A phenylalanine, the first of two in a row on a loop of a bacterial DUF192 domain-containing protein, sat at the heart of the site addressed by this nanobody. All structures and binding effects described here were computed, and none was measured.

Target: MFKTMVVARLQKNNAVISDHVIQADTFGKRLKGLIGYKQLPPNHSILIKPCKSIHTFFMRFPIDVLFLSDQNDVIAMYKALQPYRITATVRKACAVLETNAGVIITHQISLRDQLRFEI

Starting nanobody: QVQLVESGGGLVQAGGSLRLSCAASGLTLSLYLLGWFRQAPGKEREFVAAISRSGETGYADSVKGRFTISRDNSKNTQYLQMNSLKPEDTAVYYCAAVDPYYFYSSEESAYWGQGTQVTVSS

A model of the two together, with the target as the first chain:
Amino acid sequence: MFKTMVVARLQKNNAVISDHVIQADTFGKRLKGLIGYKQLPPNHSILIKPCKSIHTFFMRFPIDVLFLSDQNDVIAMYKALQPYRITATVRKACAVLETNAGVIITHQISLRDQLRFEI
Amino acid sequence: QVQLVESGGGLVQAGGSLRLSCAASGLTLSLYLLGWFRQAPGKEREFVAAISRSGETGYADSVKGRFTISRDNSKNTQYLQMNSLKPEDTAVYYCAAVDPYYFYSSEESAYWGQGTQVTVSS
Repeated sequence: MFKTMVVARLQKNNAVISDHVIQADTFGKRLKGLIGYKQLPPNHSILIKPCKSIHTFFMRFPIDVLFLSDQNDVIAMYKALQPYRITATVRKACAVLETNAGVIITHQISLRDQLRFEI
Repeated sequence: QVQLVESGGGLVQAGGSLRLSCAASGLTLSLYLLGWFRQAPGKEREFVAAISRSGETGYADSVKGRFTISRDNSKNTQYLQMNSLKPEDTAVYYCAAVDPYYFYSSEESAYWGQGTQVTVSS
């Protein structure tokens, strides 16, 4: 049914930026259908792979967005992306990680930082 | 092969109305989330209106009550009815067809039209 949670860490300092990484095909679809939330559940994130662009149509809260290379380097990011937005297409992106707004600032995430995904 | 073409822009006096159309070819609009964005000179493109596949709508605060988005699936076309126009509505208006499942076979989340100019004189 549902798998053990996946953790996302920031390589430079081992900080856990999300302890419940959700594949978009399962929980991500349900979150888009659950319009009553004021944010993603705490410490949750949505990993979309492959992905080079996202939108926030009909979302009810802002999110932080990280575009990742095939080596999980952060190659573009959006802080507190508001509802009803469409990002640029990031041609080199292989995945996108969506988190609650504020995660980029809290963990001081910068371009070229690397993420690690663990079970 | 995919093409969205806007029409219906032009010059109008403040308080007037315009109806923008966006006709699609190469895709079936009923399968997409639809939207309108606008860009005034020297400003970033901003959201105007959206309509879901089921007909739920969303509007920017600046246009609520004045603008109405709609679609006609039989003509593969979406519309933006703009009433009570103000000079600050002056912009190039872009239609968009937005993939509801941005992680499937397409790596693009949206298709865009080329834009149509709307100018509202005082």

Both chains are numbered sequentially, without an antibody scheme. That phenylalanine, target F57, lay against binder L33, F37, A50 and V98. The binder's CDR2 covered target F58 and Y84, while CDR3 reached across target K52 to H55 and toward K29 and K32.

The first mutant, G35→R with P100→S, was predicted to impair binding severely. Binder G35 had only grazed target F57, and P100 target H55. The mutant could not be placed reliably, so arginine crowding or a loosened CDR3 remained only guesses.

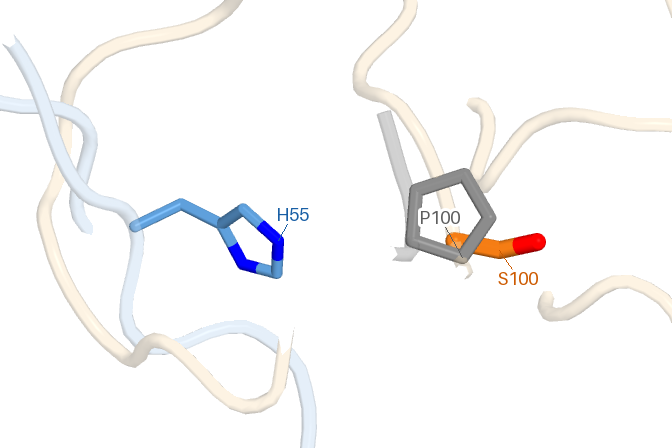
P100→S near target H55, laid onto the earlier pose, with the old side chain gray, the new one orange and target residues blue. In every panel, a dashed line is a polar contact in that particular model; a bond that most other predictions lack is treated as absent in the text.

Y102→R with F103→Y, both in CDR3, was predicted to improve binding and became the running best. Y102 had rested on target K32, I48 and I54. The arginine instead lay against target I35 and H55, hydrogen-bonded to the H55 backbone and formed a salt bridge with E98, a plausible anchor on an otherwise basic site. Position 103 moved from target D25 and K29 to C51, and binder Y104 gained backbone hydrogen bonds to target K52 and S53.

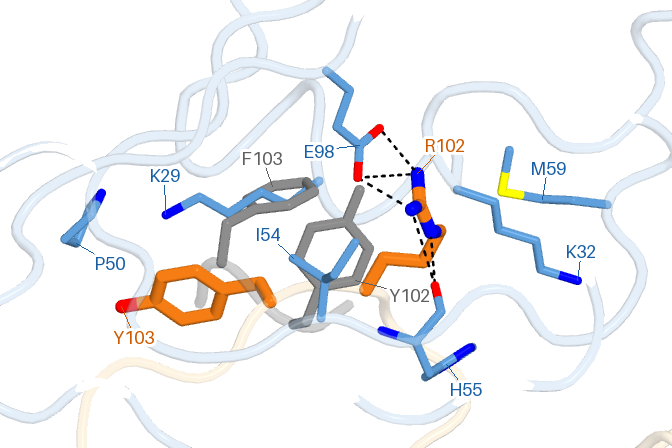
Y102→R and F103→Y with target K29, K32, I54, H55 and E98.

E56→R with Y104→S came out ahead in the prediction, and both were carried forward. Position 56, in CDR2, touched target F58 before and after. Serine gave up the tyrosine's packing on target S53, I54 and H55 but kept the backbone bonds, suggesting that the ring was dispensable. Binder R102 also gained target M59, though neither substitution could be credited alone.

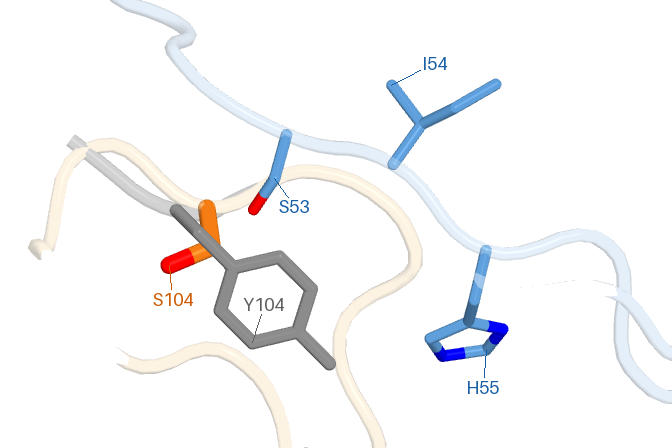
Y104→S with target S53, I54 and H55.

The calculation disfavored R102→Y with S105→G. The tyrosine hydrogen-bonded to target E98 and touched I48, but the salt bridge and the bonds to H55 were gone. Glycine kept little of the serine's contact with target P50. The running best was unchanged.

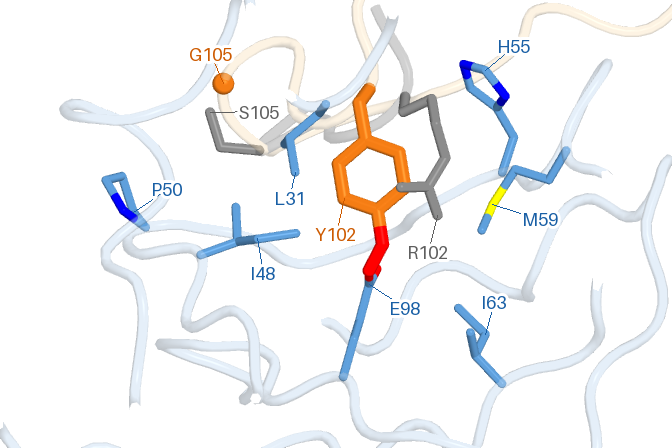
R102→Y and S105→G with target I48, P50, H55, M59 and E98.

S105→Y left predicted binding about the same and was not kept. The ring added target C51 to the serine's contact with P50, so extra bulk here apparently bought little.

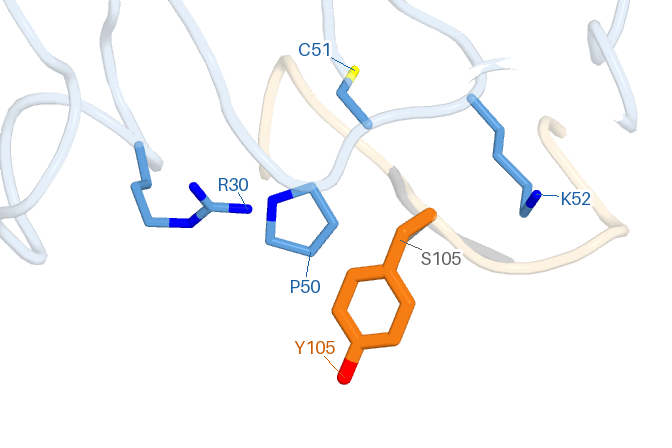
S105→Y with target R30, P50, C51 and K52.

R102→Y alone was expected to be a weaker binder. The tyrosine settled on target K32 and I48, abandoning H55, M59 and E98, and binder Y103 lost its hold on target C51 and E98. The arginine therefore seemed both to anchor the loop and to position its neighbor.

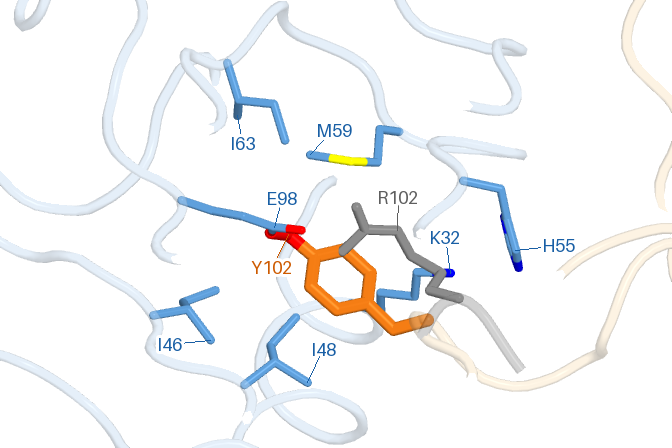
R102→Y with target K32, I48, H55, M59 and E98.

S52→M with Y101→I was predicted to diminish binding. Methionine in CDR2 lay against target F58 as serine had, while isoleucine in CDR3 kept the backbone bond to target H55 and added L31. These contacts did not explain the decline.

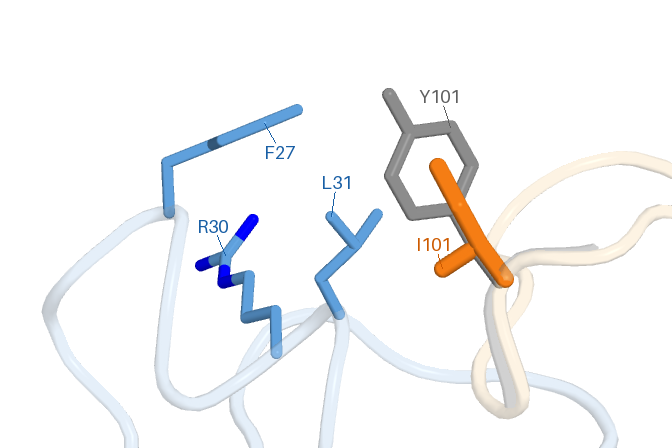
Y101→I with target F27, R30 and L31.

S105→V was favored by the calculation and became the running best. Valine sat on target P50 like serine, and binder Y103 gained target V96. Since tyrosine had made no difference, a compact, branched, nonpolar side chain may have suited the proline and helped seat the loop.

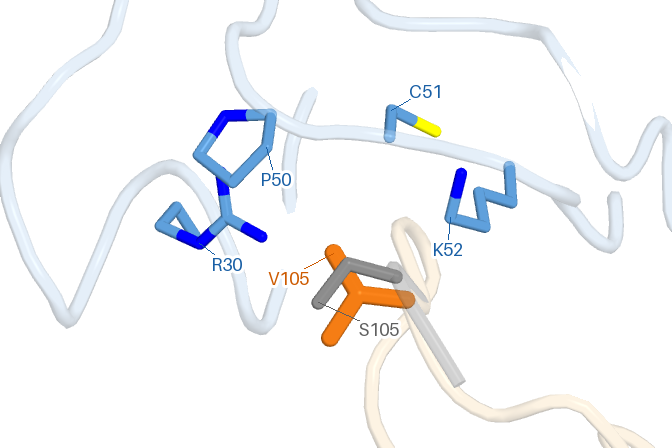
S105→V with target R30, P50, C51 and K52.

Y103→E came out behind in the prediction. By then the tyrosine was nestled among target R30, G33, I48, C51, I54 and V96, with a hydrogen bond to E98. Glutamate kept only I48, and binder R102 lost target L31, K32 and I35. A carboxylate probably fitted poorly in a largely nonpolar pocket holding an acid of its own.

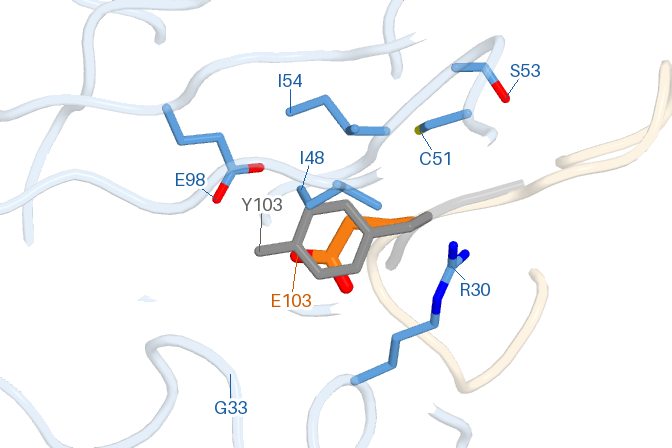
Y103→E with target R30, G33, I48, C51, I54 and E98.

G58→R, in CDR2, was predicted to impair binding. The glycine had just brushed target F58 and Y84, whereas arginine lay against Y84. The added contact did not pay, perhaps because there was little room for a charged side chain by these rings.

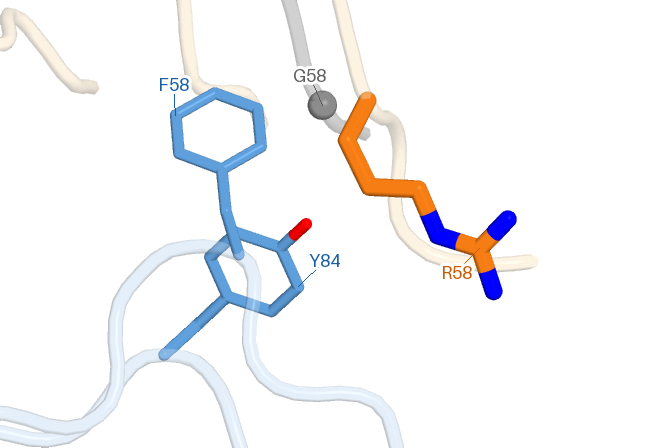
G58→R with target F58 and Y84.

L34→P with G58→D was expected to be a much weaker binder. Aspartate touched both of those target rings and hydrogen-bonded to Y84, but binder L33, A50 and R56 lost target F57, Y84 and F58, respectively. Position 34 made no lasting target contact either way, though proline may have distorted the backbone beside L33. The two effects could not be separated.

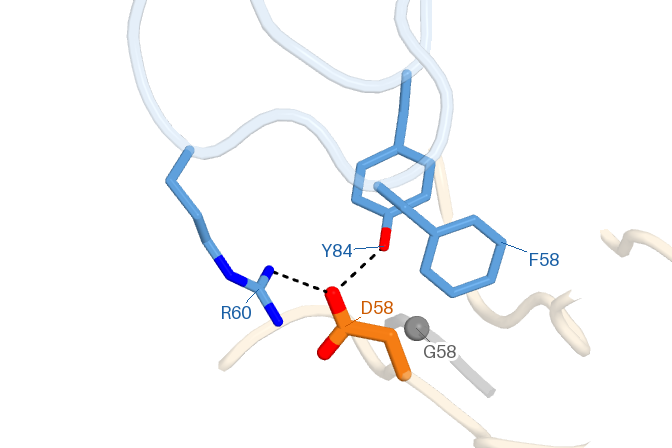
G58→D with target F58, R60 and Y84.

D99→R with V105→G made no clear difference to predicted binding, and the running best stood. Position 99 bonded to target H55 through its backbone, which arginine did equally well. Glycine loosened the contact with target P50, and binder R102 lost target L31 and K32. One substitution may have offset the other.

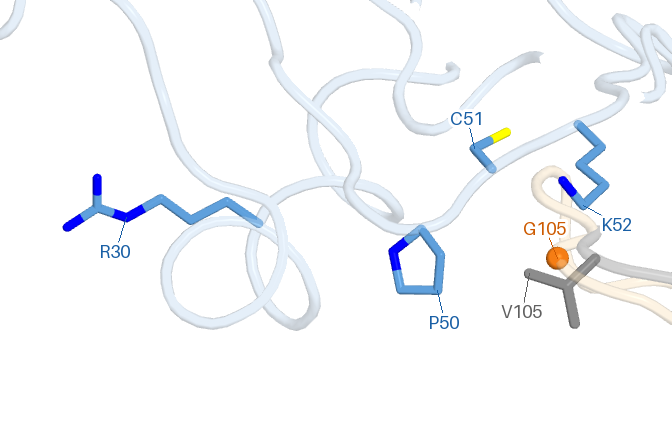
V105→G with target R30, P50, C51 and K52.

R56→I with R102→W was strongly disfavored by the calculation. Isoleucine removed a like charge near target R60 but hardly reached F58. Tryptophan preserved the arginine's packing on target K32, I35, H55 and M59 and bonded to the F57 backbone, yet lost the E98 salt bridge and the backbone bond to L31. Filling the space was apparently not enough, although position 56 may have shared the blame.

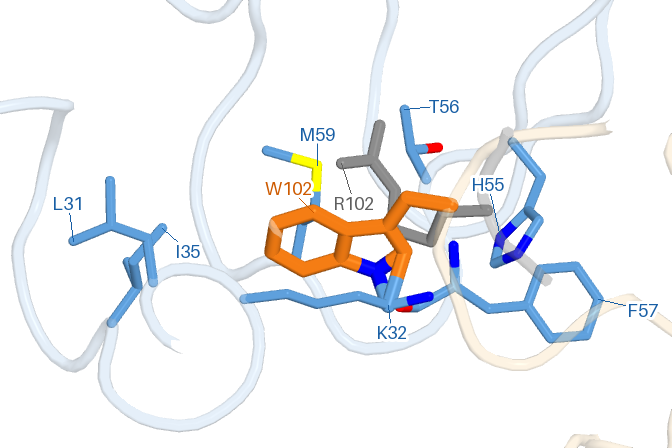
R102→W with target L31, K32, I35, H55, F57 and M59.

The prediction put Y103→S with S109→T behind the running best. Serine traded most of the tyrosine's pocket for target T26, keeping only I48, and binder R102 again lost target L31 and K32. Threonine firmed up faint contacts, hydrogen-bonding to target S53 and resting on I86. The emptied pocket was the likelier cause, given the result with glutamate.

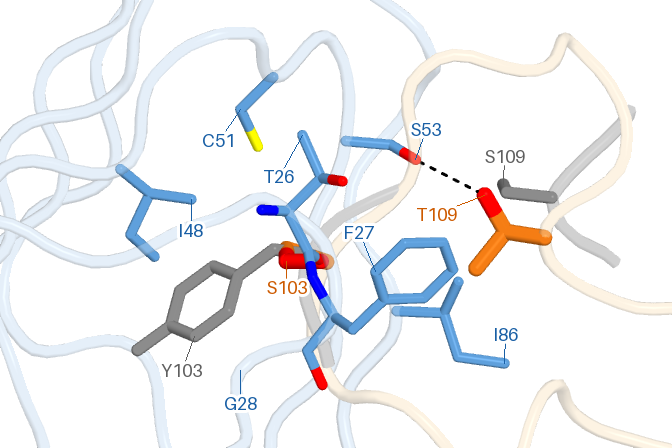
Y103→S and S109→T with target T26, I48, C51, S53 and I86.

R102→I was predicted to diminish binding sharply. Isoleucine touched only target K32 and I48, forfeiting the salt bridge and all of the arginine's hydrogen bonds. Binder Y101 also lost target F27 and L31, and Y103 lost R30. As with tyrosine and tryptophan, an uncharged residue seemed unable to do the arginine's job.

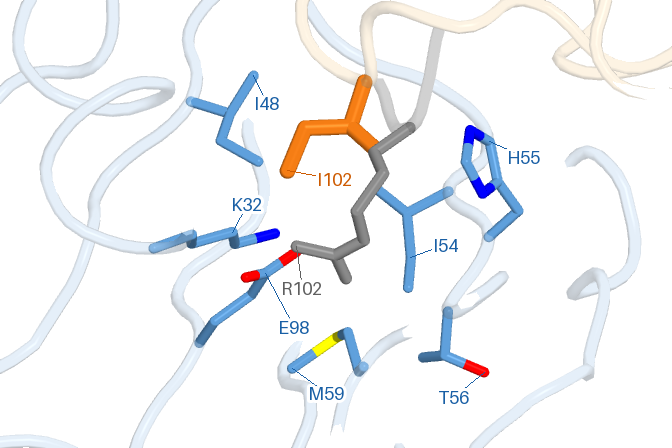
R102→I with target K32, I48, H55, M59 and E98.

A50→Q with Y101→N came out far behind in the prediction. Glutamine in CDR2 exchanged the alanine's contact with target F57 for F58 while keeping Y84, and binder L33 lost F57 too. Asparagine made a backbone bond to target H55 but gave up the tyrosine's packing on F27 and L31. Both put polar amides against nonpolar surfaces, so either could have been costly.

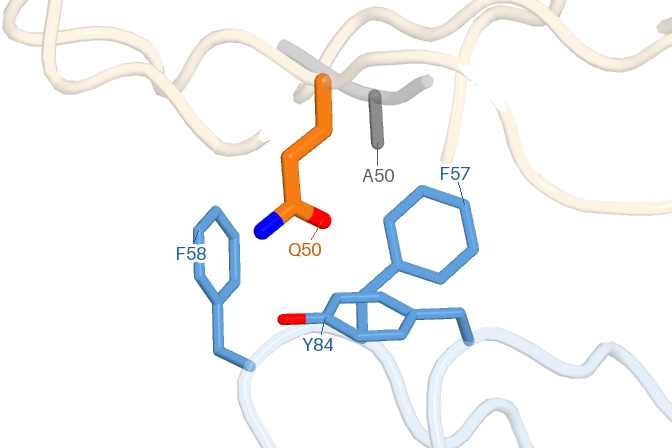
A50→Q with target F57, F58 and Y84.

The best design overall carried E56→R, Y102→R, F103→Y, Y104→S and S105→V. It was expected to be a much stronger binder than the starting nanobody, and its interface was modelled with confidence.

Final nanobody: QVQLVESGGGLVQAGGSLRLSCAASGLTLSLYLLGWFRQAPGKEREFVAAISRSGRTGYADSVKGRFTISRDNSKNTQYLQMNSLKPEDTAVYYCAAVDPYRYSVSEESAYWGQGTQVTVSS

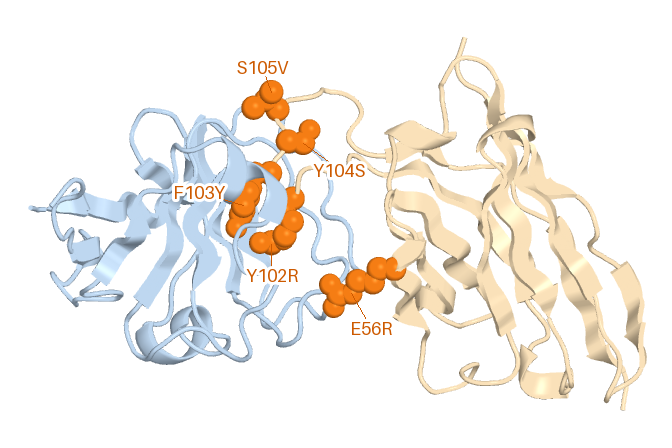
The whole final complex, with the target pale blue, the binder pale orange and side chains that differ from the start as orange spheres.

Above all, the predictions favored arginine at binder position 102, pairing with target E98 and the H55 backbone, and tyrosine at 103, filling the pocket around target I48, C51, I54 and V96. A compact valine at 105 suited target P50. Positions 99 and 104 bonded through their backbones and seemed less particular about side chains. Binder L33, F37, F47, A50 and R56 covered target F57, F58 and Y84, while A110 and W112 covered I86.

The calculations argued against uncharged residues at 102, glutamate or serine at 103, and charged replacements for G58. On the weaker evidence of paired substitutions, they also favored keeping A50 small, Y101 aromatic, and L34, G35 and P100 as they were.